User: The target is a Se/S carrier protein-like domain-containing protein from Bacillota, and the binder is an antibody Fv, one heavy-chain and one light-chain variable domain. These are the starting sequences, and residues are numbered straight along each chain.
Target: MTLYIKVGSITNAQRSQRSLRQKGYKSIIKKLENPSPQDGCGYMVVVNTYTEEPISILIKEGIQIRGVERK
Starting Fv: VH: QVQLQQSGAEVKKPGESLKISCKGSGYNIFYQVTGWVRQMPGKGLEWMGIILDLLGIIRYSPSFQGQVTISADKSISTAYMQWSSLKASDTAMYYCARSSNFNLYRLDLTEPGSDVIWGQGTMVTVSS VL: DIQMTQSPSTLSASVGDRVTITCRASQSIYSYLAWYQQKPGKAPKLLIYQASSLQSGVPSRFSGSESGTEFTLTISSLQPDDFATYYCQQGYSTPLTFGQGTKLEIK

In silico complex, binder last:
């Protein structure tokens, strides 16, 4: 599955990508396109995975997650 | 694959406590939104509340705030609804539902692109 | 709270009819509107999300539209399997709210 994890700032996205890489996960940073009025501007980290582990990694790093989409 | 299994039907008396369960299989409830919906006999659907255990978020509809307790146990992938003292007016069908996606500002059961799964329902009957 | 007013409460129709059910929100909810189908003794089934997007596995005769705060579910050619109760639900802000339902009956 592919996780789309909304993390807000570019700084948080870069921290997220680095933390995931250290745990063996490749990821891509994308800017939110057509965000809802409630989403505002921001960035997400996109990662292919068989598990929810990437989300747990980011939470342990203290990264504020604003939303998750699973595809 | 992904399923929600709810606990069996309950017949109770007013004043008794009750805890009903909603077990997610094929995924862990901890990571995703679980909502609770009441349907009184012959009536429509009512949103009771939502839990996103991952972020420690529990939100109640104002009508149910203080009337029920929503909780979860990630170790067994199970969400709960609990009454400390049942009333006859609590007689209803109770559904749990899962949404694979979430947005922190909406916490909707139908977040766009979500895979949405409903449990089979738990009938609760409260009578003297 | 955002109130959802659904109409009609009951609708009688024949197989093959075009059926329209409406829902009005008490304020702007943008496109955060879902339509559910429910048959007696069964859990609700999601038909439409985000006002007009068809859920996977739902027949294409179902469609949704919006205009301002008014939302419409249309069944283009009613089938026997479509006799059920339909609910709208706003997903814009908590508390999430449902319309009171529309019972679609066979004429």
């Amino acid at each position: 599955m592919t996780l789309y994890i909304k993390v807000g700032s570019i700084t948080n996205a870069q921290r997220s990508q680095r933390s995931l890489r250290q745990k063996g996960y490749k990821s891509i940073i994308k800017k939110l396109e057509n965000p809802s009025p409630q989403d505002g501007c921001g960035y997400m980290v996109v990662v292919n995975t068989y598990t929810e582990e990437p989300i747990s990694i980011l939470i342990k790093e203290g990264i504020q997650i604003r939303g998750v989409e699973r595809k | 694959q992904v399923q929600l299994q709810q606990s069996g039907a309950e017949v109770k008396k007013p004043g008794e406590s009750l805890k009903i369960s909603c077990k997610g299989s094929g995924y862990n409830i901890f990571y995703q939104v679980t909502g609770w919906v009441r349907q009184m006999p012959g009536k429509g659907l009512e949103w009771m509340g939502i839990i996103l255990d991952l972020l420690g978020i529990i939100r109640y509809s104002p009508s149910f705030q203080g009337q029920v307790t929503i909780s979860a146990d990630k170790s067994i992938s199970t969400a709960y609804m609990q009454w400390s003292s049942l009333k006859a007016s609590d007689t209803a069908m109770y559904y749990c539902a899962r949404s694979s996606n979430f947005n922190l500002y909406r916490l909707d059961l139908t977040e766009p692109g979500s895979d949405v799964i409903w449990g089979q329902g738990t009938m609760v009957t409260v009578s003297s | 709270d955002i109130q959802m007013t659904q109409s009609p409460s009951t609708l009688s129709a024949s197989v093959g009819d075009r059926v329209t059910i409406t829902c009005r929100a008490s304020q702007s909810i943008y496109s955060y509107l879902a339509w559910y189908q429910q048959k007696p003794g069964k859990a609700p089934k999601l038909l439409i999300y985000q006002a007009s997007s068809l859920q996977s596995g739902v027949p294409s005769r179902f469609s949704g539209s919006e205009s301002g705060t008014e939302f419409t579910l249309t069944i283009s050619s009613l089938q026997p399997d479509d006799f059920a109760t339909y609910y709208c639900q706003q997903g814009y802000s908590t508390p999430l709210t449902f319309g009171q339902g529309t019972k679609l009956e066979i004429k």
Which part of the target does the antibody face?

Expert: It faces a mixed surface: the edge formed by Arg66 to Arg70, with Lys6 nearby; a polar loop from Ser36 to Asp39; and a helix offering Ile55, Ser56 and Ile59, with Glu52 just before it. Heavy-chain CDR-H3 runs along the strand and reaches the loop, CDR-H1 and CDR-H2 cover the helix side, and the light chain meets the loop. No binding has been measured here; structures and outcomes alike are computed.

User: Start with CDR-H1. What happens when heavy-chain valine 33 goes to leucine?

Expert: This replacement outperforms the starting design in silico, so Leu33 is carried forward. Neither the valine nor the leucine has a steady contact with the target, so the contacts don't explain the gain. Any benefit is presumably indirect, perhaps through how the larger side chain packs within the antibody.

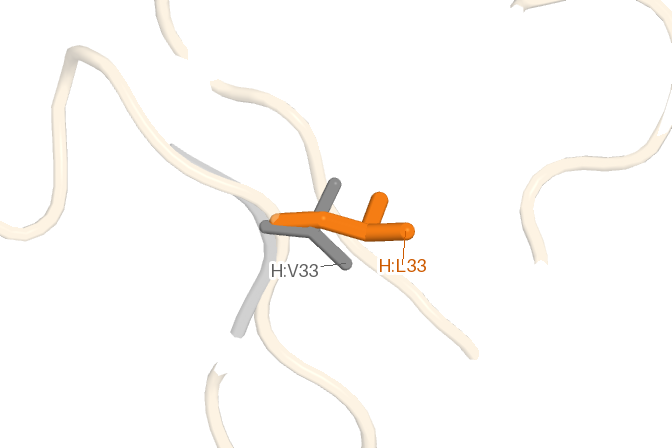
Heavy-chain valine 33 to leucine, with the old side chain in gray and the new one in orange; no target residue (blue) is close enough to be drawn. Each close-up shows one of several predicted models, with close polar atoms joined by dashes; the text goes by what most predictions agree on, which may be fewer bonds.

User: The following round pairs heavy-chain asparagine 101 to aspartate, in CDR-H3, with light-chain tyrosine 92 to leucine, in CDR-L3. How does the pair do?

Expert: It is strongly disfavored by the calculation, and the best design so far stays as it was. Asp101 keeps the asparagine's contacts, packing against the target's Glu69 and hydrogen-bonding to the backbone of Arg70. Leu92 still packs on the target's Gln38 but loses the tyrosine's backbone hydrogen bond. A likely factor is the new negative charge beside Glu69, though the pair can't be separated here.

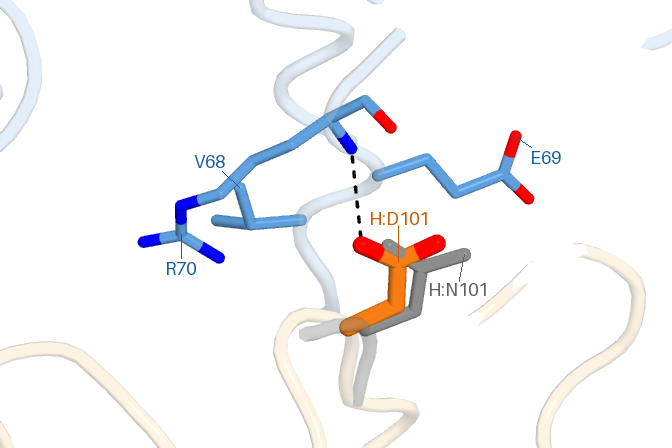
Heavy-chain asparagine 101 to aspartate, beside the target's Val68, Glu69 and Arg70.

User: What if heavy-chain glutamine 32 becomes phenylalanine and asparagine 101 becomes leucine?

Expert: The predicted effect is strongly negative, and neither replacement is kept. Before, Gln32 hydrogen-bonds to the target's Glu52 and packs on Arg70, while Asn101 bonds to the backbone of Arg70. The model can't place the double variant with confidence, so its new contacts can't be read. Both replacements swap a polar side chain for a greasy one, which may suit this charged patch poorly.

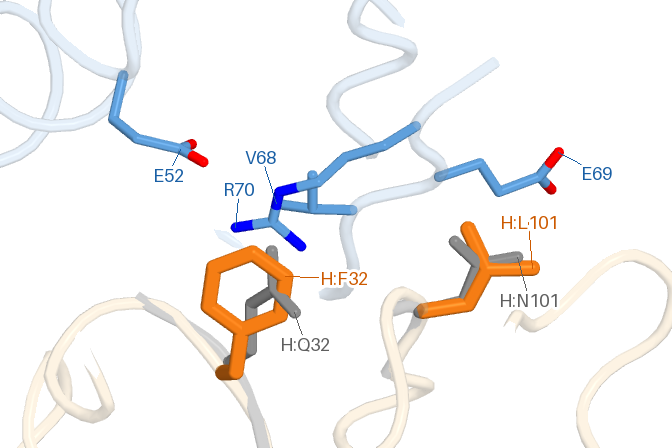
Heavy-chain glutamine 32 to phenylalanine and asparagine 101 to leucine, near the target's Glu52, Val68, Glu69 and Arg70.

User: Now CDR-H2 and CDR-L1 together: heavy-chain leucine 54 to valine, and light-chain tyrosine 30 to serine?

Expert: The pair is favored by the calculation, and both replacements join the best design so far. Val54 packs on the target's Ile55 and Ile59, just as the leucine does; a smaller greasy side chain still suits that greasy pair. Tyr30 rests on the target's Pro37, whereas Ser30 has no steady contact. The loss is evidently tolerated in this combination, but which replacement brings the gain is unknown.

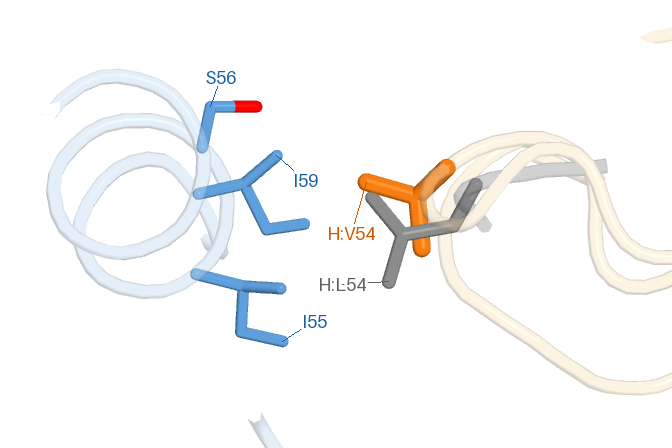
Heavy-chain leucine 54 to valine, against the target's Ile55, Ser56 and Ile59.

User: Heavy-chain arginine 106, in CDR-H3, to aspartate reverses a charge. What does that do?

Expert: The modelled interaction gets much weaker, so Arg106 stays. The arginine hydrogen-bonds to the target's Ser36 and Gln38 and packs on Gln38, despite lying near the like-charged Lys6. Asp106 only grazes Gln38. Light-chain Tyr32 picks up a hydrogen bond and packing there, but heavy-chain Tyr105 lets go of the target's Asp39. The shorter side chain probably can't replace the arginine's reach.

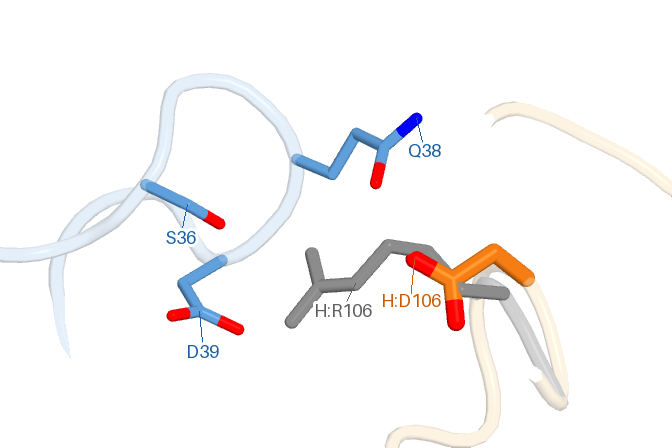
Heavy-chain arginine 106 to aspartate, near the target's Ser36, Gln38 and Asp39.

User: And arginine 106 to asparagine, alongside tyrosine 31 to threonine in CDR-H1, both on the heavy-chain?

Expert: This round underperforms in silico by a wide margin, leaving the best design unchanged. Tyr31 packs on the target's Glu52 and Ile55, hydrogen-bonds to Ser56, and makes a backbone hydrogen bond to Arg70. Thr31 keeps the packing and the backbone bond, and gains a hydrogen bond to Glu52 while losing the one to Ser56. Asn106, uncharged and shorter than arginine, retains only a slight touch on Gln38. That loss may matter most, but the two effects are not separated.

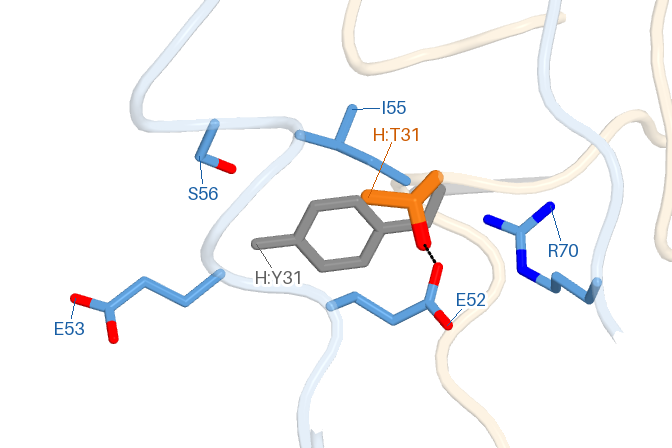
Heavy-chain tyrosine 31 to threonine, near the target's Glu52, Glu53, Ile55, Ser56 and Arg70.

User: What about heavy-chain tyrosine 31 to glycine, on its own?

Expert: It is heavily disfavored by the calculation, so the tyrosine remains. Only the backbone hydrogen bond to the target's Arg70 survives. The packing on Glu52 and Ile55 goes, as does the hydrogen bond to Ser56. Since this is the sole replacement, the predicted cost belongs to position 31, most simply because glycine has no side chain to fill the space.

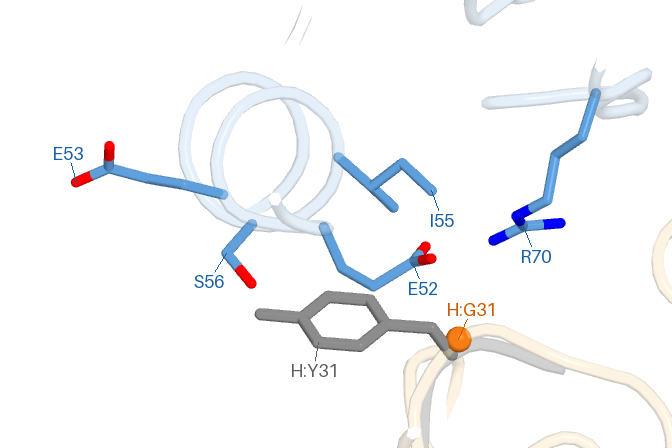
Heavy-chain tyrosine 31 to glycine, near the target's Glu52, Glu53, Ile55, Ser56 and Arg70.

User: Try two glutamates in CDR-H3: heavy-chain asparagine 101 and asparagine 103, each to glutamate?

Expert: The predicted effect is negative, and large; both asparagines stay. In the best design so far, Asn101 packs on the target's Glu69 and bonds to the backbone of Arg70, while Asn103 hydrogen-bonds to Asp39. The double variant has no reliable predicted placement, so what replaces those contacts is unclear. Two negative charges facing Glu69 and Asp39 would be expected to repel.

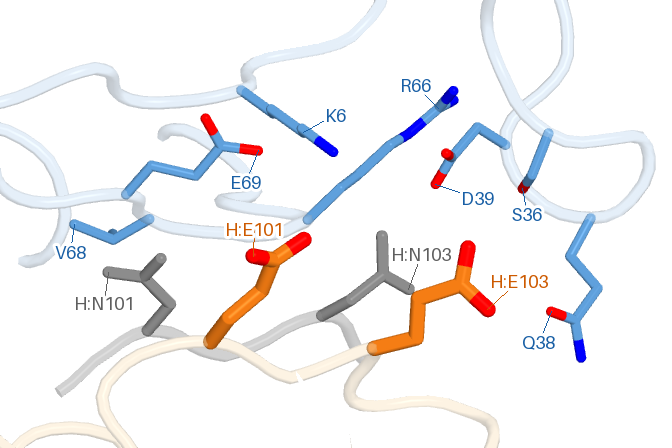
Heavy-chain asparagines 101 and 103 to glutamate, laid onto the earlier design's pose, near target residues including Asp39, Arg66 and Glu69.

User: Heavy-chain glutamine 32 to serine is a gentler swap in CDR-H1. Does it matter?

Expert: The calculation sees practically no difference, and the glutamine is retained for now. Gln32 packs on the target's Arg70, and Ser32 only skims it. Heavy-chain Arg98 now lies close to Arg70, an unhelpful pairing of like charges on paper. The small polar serine seems to be tolerated, so the glutamine's packing appears to contribute little by itself.

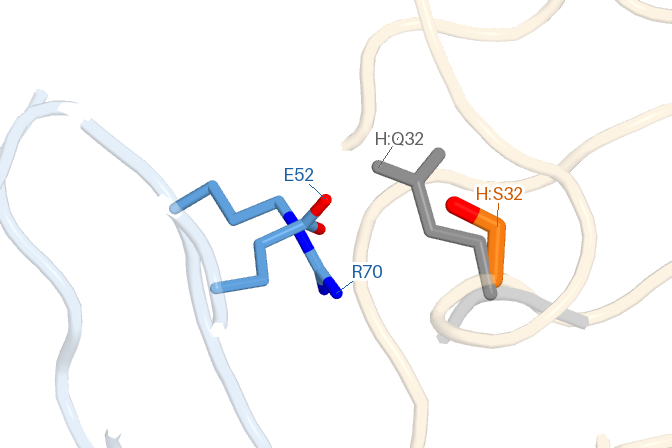
Heavy-chain glutamine 32 to serine, near the target's Glu52 and Arg70.

User: Heavy-chain asparagine 103 to threonine keeps a polar group in CDR-H3. Is that enough?

Expert: The modelled interaction gets weaker, and Asn103 is kept. Its hydrogen bond to the target's Asp39 disappears, and Thr103 makes only faint contact with Lys6, Arg66 and Gly67. Neighbors shift as well: heavy-chain Phe102 stops packing on Ile65, Tyr105 leaves Asp39, and Arg106 loses its bond to Ser36, while Ser100 now packs on Arg70. Losing the asparagine's amide probably costs the Asp39 contact.

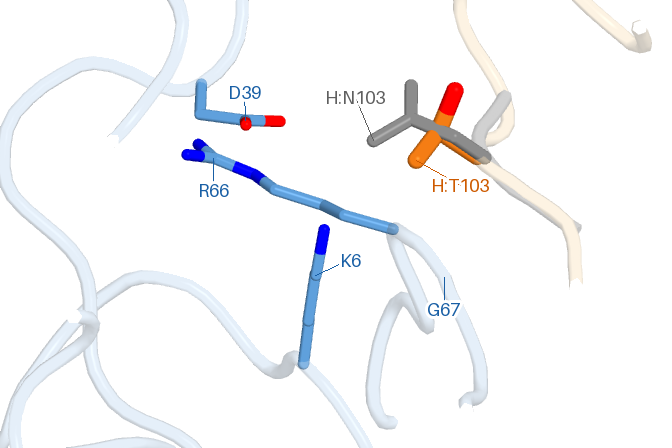
Heavy-chain asparagine 103 to threonine, near the target's Lys6, Asp39, Arg66 and Gly67.

User: On the light-chain, what does tyrosine 92 to serine do in CDR-L3?

Expert: Its computed ranking is about level with the best design so far, which therefore stands. Tyr92 packs on the target's Gln38 and makes a backbone hydrogen bond to it; Ser92 scarcely reaches it. Heavy-chain Arg106 also loses its contacts with Gln38. The contacts look poorer without the prediction falling, and nothing in them explains why.

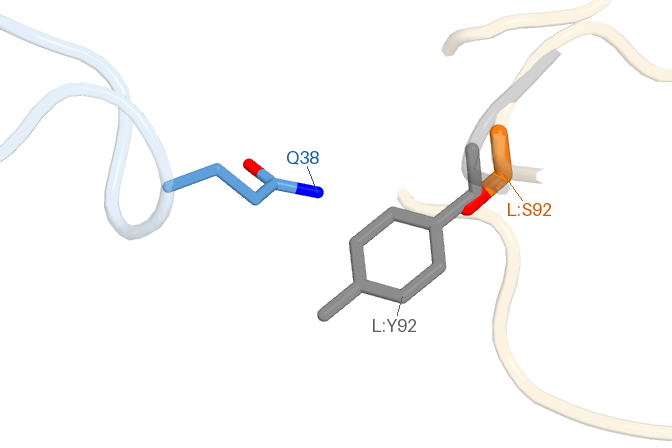
Light-chain tyrosine 92 to serine, near the target's Gln38.

User: Suppose arginine goes in at both heavy-chain tyrosine 31 and light-chain tyrosine 92?

Expert: The double replacement is strongly disfavored by the calculation and is not carried on. Arg31 holds much of the tyrosine's network: packing on the target's Glu52 and Ile55, bonds to Ser56 and Arg70, plus one to the backbone of Glu52. Arg92 merely brushes Gln38. Nearby, heavy-chain Val54 loses Ile55, Tyr105 loses Asp39, and Arg106 loses Ser36. Extra positive charge near the target's Arg70 may hurt, but the two arginines are not tested apart.

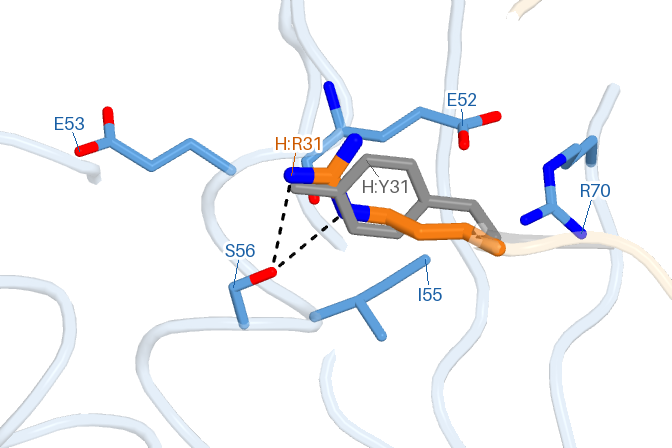
Heavy-chain tyrosine 31 to arginine, near the target's Glu52, Glu53, Ile55, Ser56 and Arg70.

User: Back in CDR-H3, how do heavy-chain asparagine 101 to proline and tyrosine 105 to threonine fare together?

Expert: They underperform in silico, and badly; both original residues stay. Asn101 contacts the target's Glu69 and the backbone of Arg70, and Tyr105 packs on Gln38 and Asp39. No trustworthy placement is predicted for the variant. Proline lacks the asparagine's polar side chain and threonine is much smaller than tyrosine, so both contacts are plausibly lost, but their shares can't be told apart.

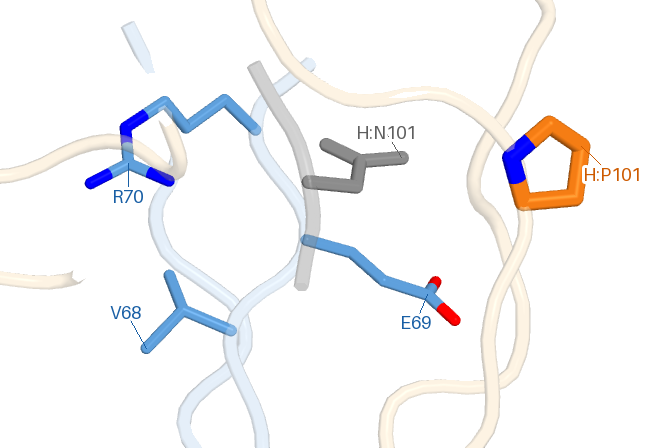
Heavy-chain asparagine 101 to proline, laid onto the earlier design's pose, near the target's Val68, Glu69 and Arg70.

User: Could a negative charge in CDR-H1 help, with heavy-chain glutamine 32 to glutamate and phenylalanine 30 to threonine?

Expert: The predicted effect is negative, so neither is adopted. Glu32 does form a salt bridge with the target's Arg70, where the glutamine only packs. Phe30 grazes Ser56, and Thr30 has no steady contact. Elsewhere, heavy-chain Val54 loses Ile55 and light-chain Tyr92 loses Gln38. Glutamate also sits near the target's Glu52, which may offset the salt bridge, though the phenylalanine's loss could equally be to blame.

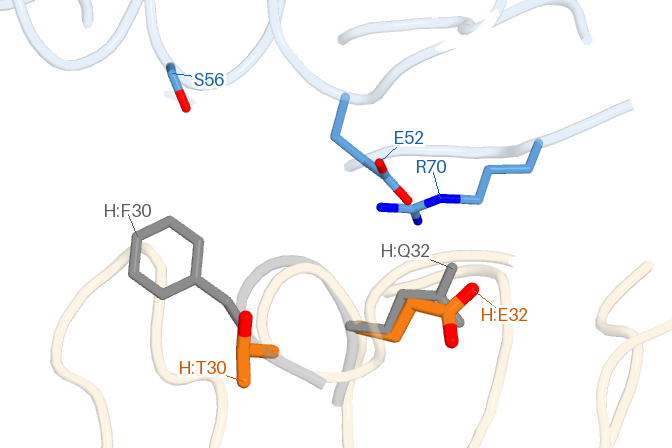
Heavy-chain glutamine 32 to glutamate and phenylalanine 30 to threonine, near the target's Glu52, Ser56 and Arg70.

User: What if heavy-chain tyrosine 31 becomes arginine while arginine 106 becomes asparagine?

Expert: The modelled interaction gets far weaker, and the best design so far holds its place. Arg31 again reproduces the tyrosine's contacts with the target's Glu52, Ile55, Ser56 and Arg70, while heavy-chain Val54 loses Ile55. Asn106 gives up the arginine's bonds to Ser36 and Gln38, keeping a marginal touch on Gln38. The shortened side chain at 106 is a likely contributor, but not an isolated one.

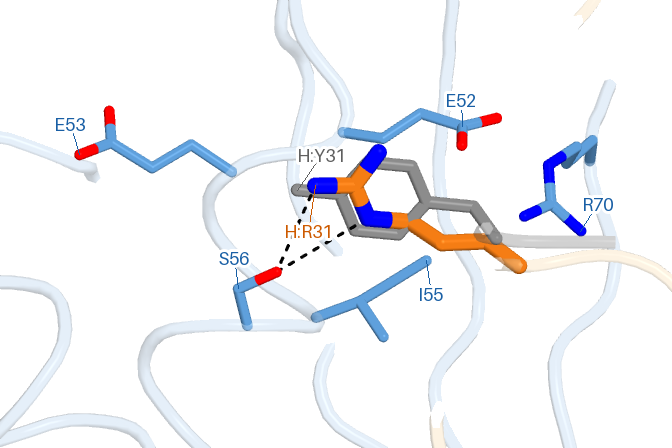
Heavy-chain tyrosine 31 to arginine, near the target's Glu52, Glu53, Ile55, Ser56 and Arg70.

User: Take heavy-chain glutamine 32 to serine again, now with leucine 104 to valine in CDR-H3?

Expert: Together they outperform the best design so far in silico, and both are carried forward. Val104 keeps the leucine's packing on the target's Arg66 and the backbone-to-backbone hydrogen bond there. Heavy-chain Tyr105 now packs on Arg66 too, while Ser32 barely meets Arg70. Because serine 32 alone changes almost nothing, the gain probably comes from valine 104 or from the combination.

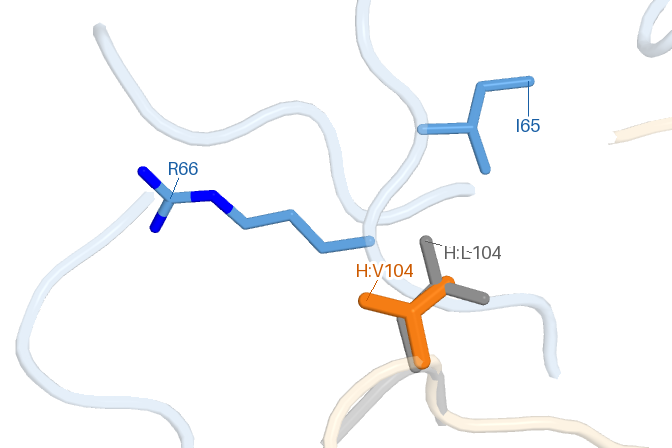
Heavy-chain leucine 104 to valine, near the target's Ile65 and Arg66.

User: Heavy-chain phenylalanine 102 to asparagine trades an aromatic for a polar side chain in CDR-H3. What follows?

Expert: The replacement is disfavored by the calculation, and Phe102 stays. The phenylalanine packs on the target's Ile65, Gly67 and Val68. Asn102 drops that packing but keeps the backbone-to-backbone bond with Val68 and adds a side-chain hydrogen bond to Val68's backbone. The extra bond evidently doesn't make up for the lost greasy surface.

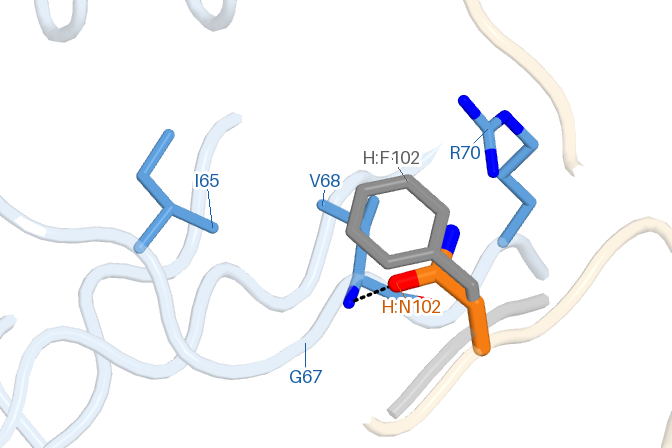
Heavy-chain phenylalanine 102 to asparagine, near the target's Ile65, Gly67, Val68 and Arg70.

User: And heavy-chain valine 54 to isoleucine, with glycine 113 to methionine in CDR-H3?

Expert: The pair ranks far below the best design so far in the predictions, so Val54 and Gly113 remain. Ile54 packs on the target's Ile55 and Ile59, where the valine now reaches only Ile59. Met113 has no steady contact, and Gly113 had only a slight one with Arg70. Heavy-chain Tyr31 also loses Ile55. These contacts don't account for so large a drop, and the two replacements remain entangled.

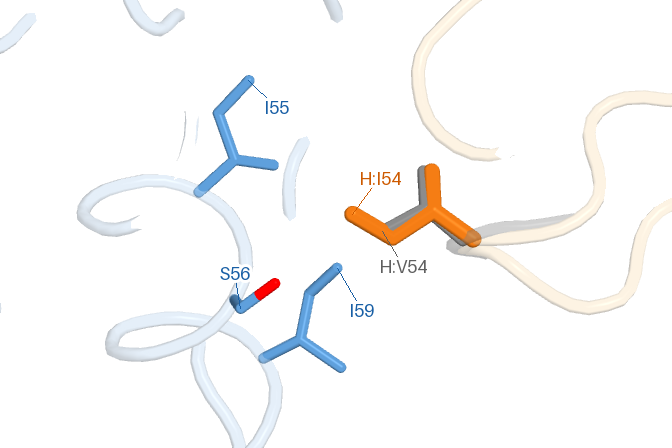
Heavy-chain valine 54 to isoleucine, near the target's Ile55, Ser56 and Ile59.

User: Which design ends up ahead?

Expert: The one carrying heavy-chain Ser32, Leu33, Val54 and Val104 with light-chain Ser30. It is predicted to be far better than the starting design.
Final Fv: VH: QVQLQQSGAEVKKPGESLKISCKGSGYNIFYSLTGWVRQMPGKGLEWMGIILDVLGIIRYSPSFQGQVTISADKSISTAYMQWSSLKASDTAMYYCARSSNFNVYRLDLTEPGSDVIWGQGTMVTVSS VL: DIQMTQSPSTLSASVGDRVTITCRASQSISSYLAWYQQKPGKAPKLLIYQASSLQSGVPSRFSGSESGTEFTLTISSLQPDDFATYYCQQGYSTPLTFGQGTKLEIK

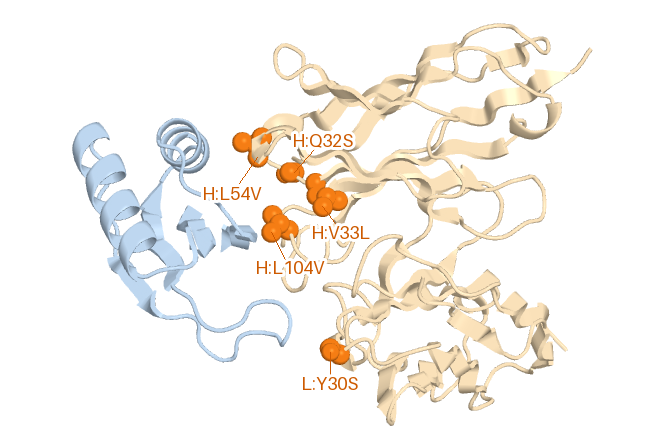
The whole final complex, with the target in pale blue, the binder in pale orange, and the side chains that differ from the start as orange spheres.

User: So what does this target want from a binder?

Expert: The predictions favor a heavy-chain-led interface. At 31, keep tyrosine: glycine alone is costly, and threonine and arginine fail in company. At 102, a large aromatic suits the greasy stretch around the target's Ile65 and Val68. At 106, keep a long, hydrogen-bonding arginine for Ser36 and Gln38; aspartate alone does badly, and asparagine does too in both pairs.

Asparagine is the safest choice at 101 and 103. Threonine weakens 103 by itself, while every change at 101 comes with a partner, so that lesson is less certain. Avoid adding negative charge beside the target's Glu69 and Asp39.

Compact greasy side chains fit at 54 and 104, with valine in both places in the leading design; isoleucine at 54 is unresolved. Position 32 tolerates serine, and light-chain 92 tolerates it as well. Leucine at 33 helps without touching the target. Above all, a new contact, even a salt bridge, is no guarantee of a better prediction.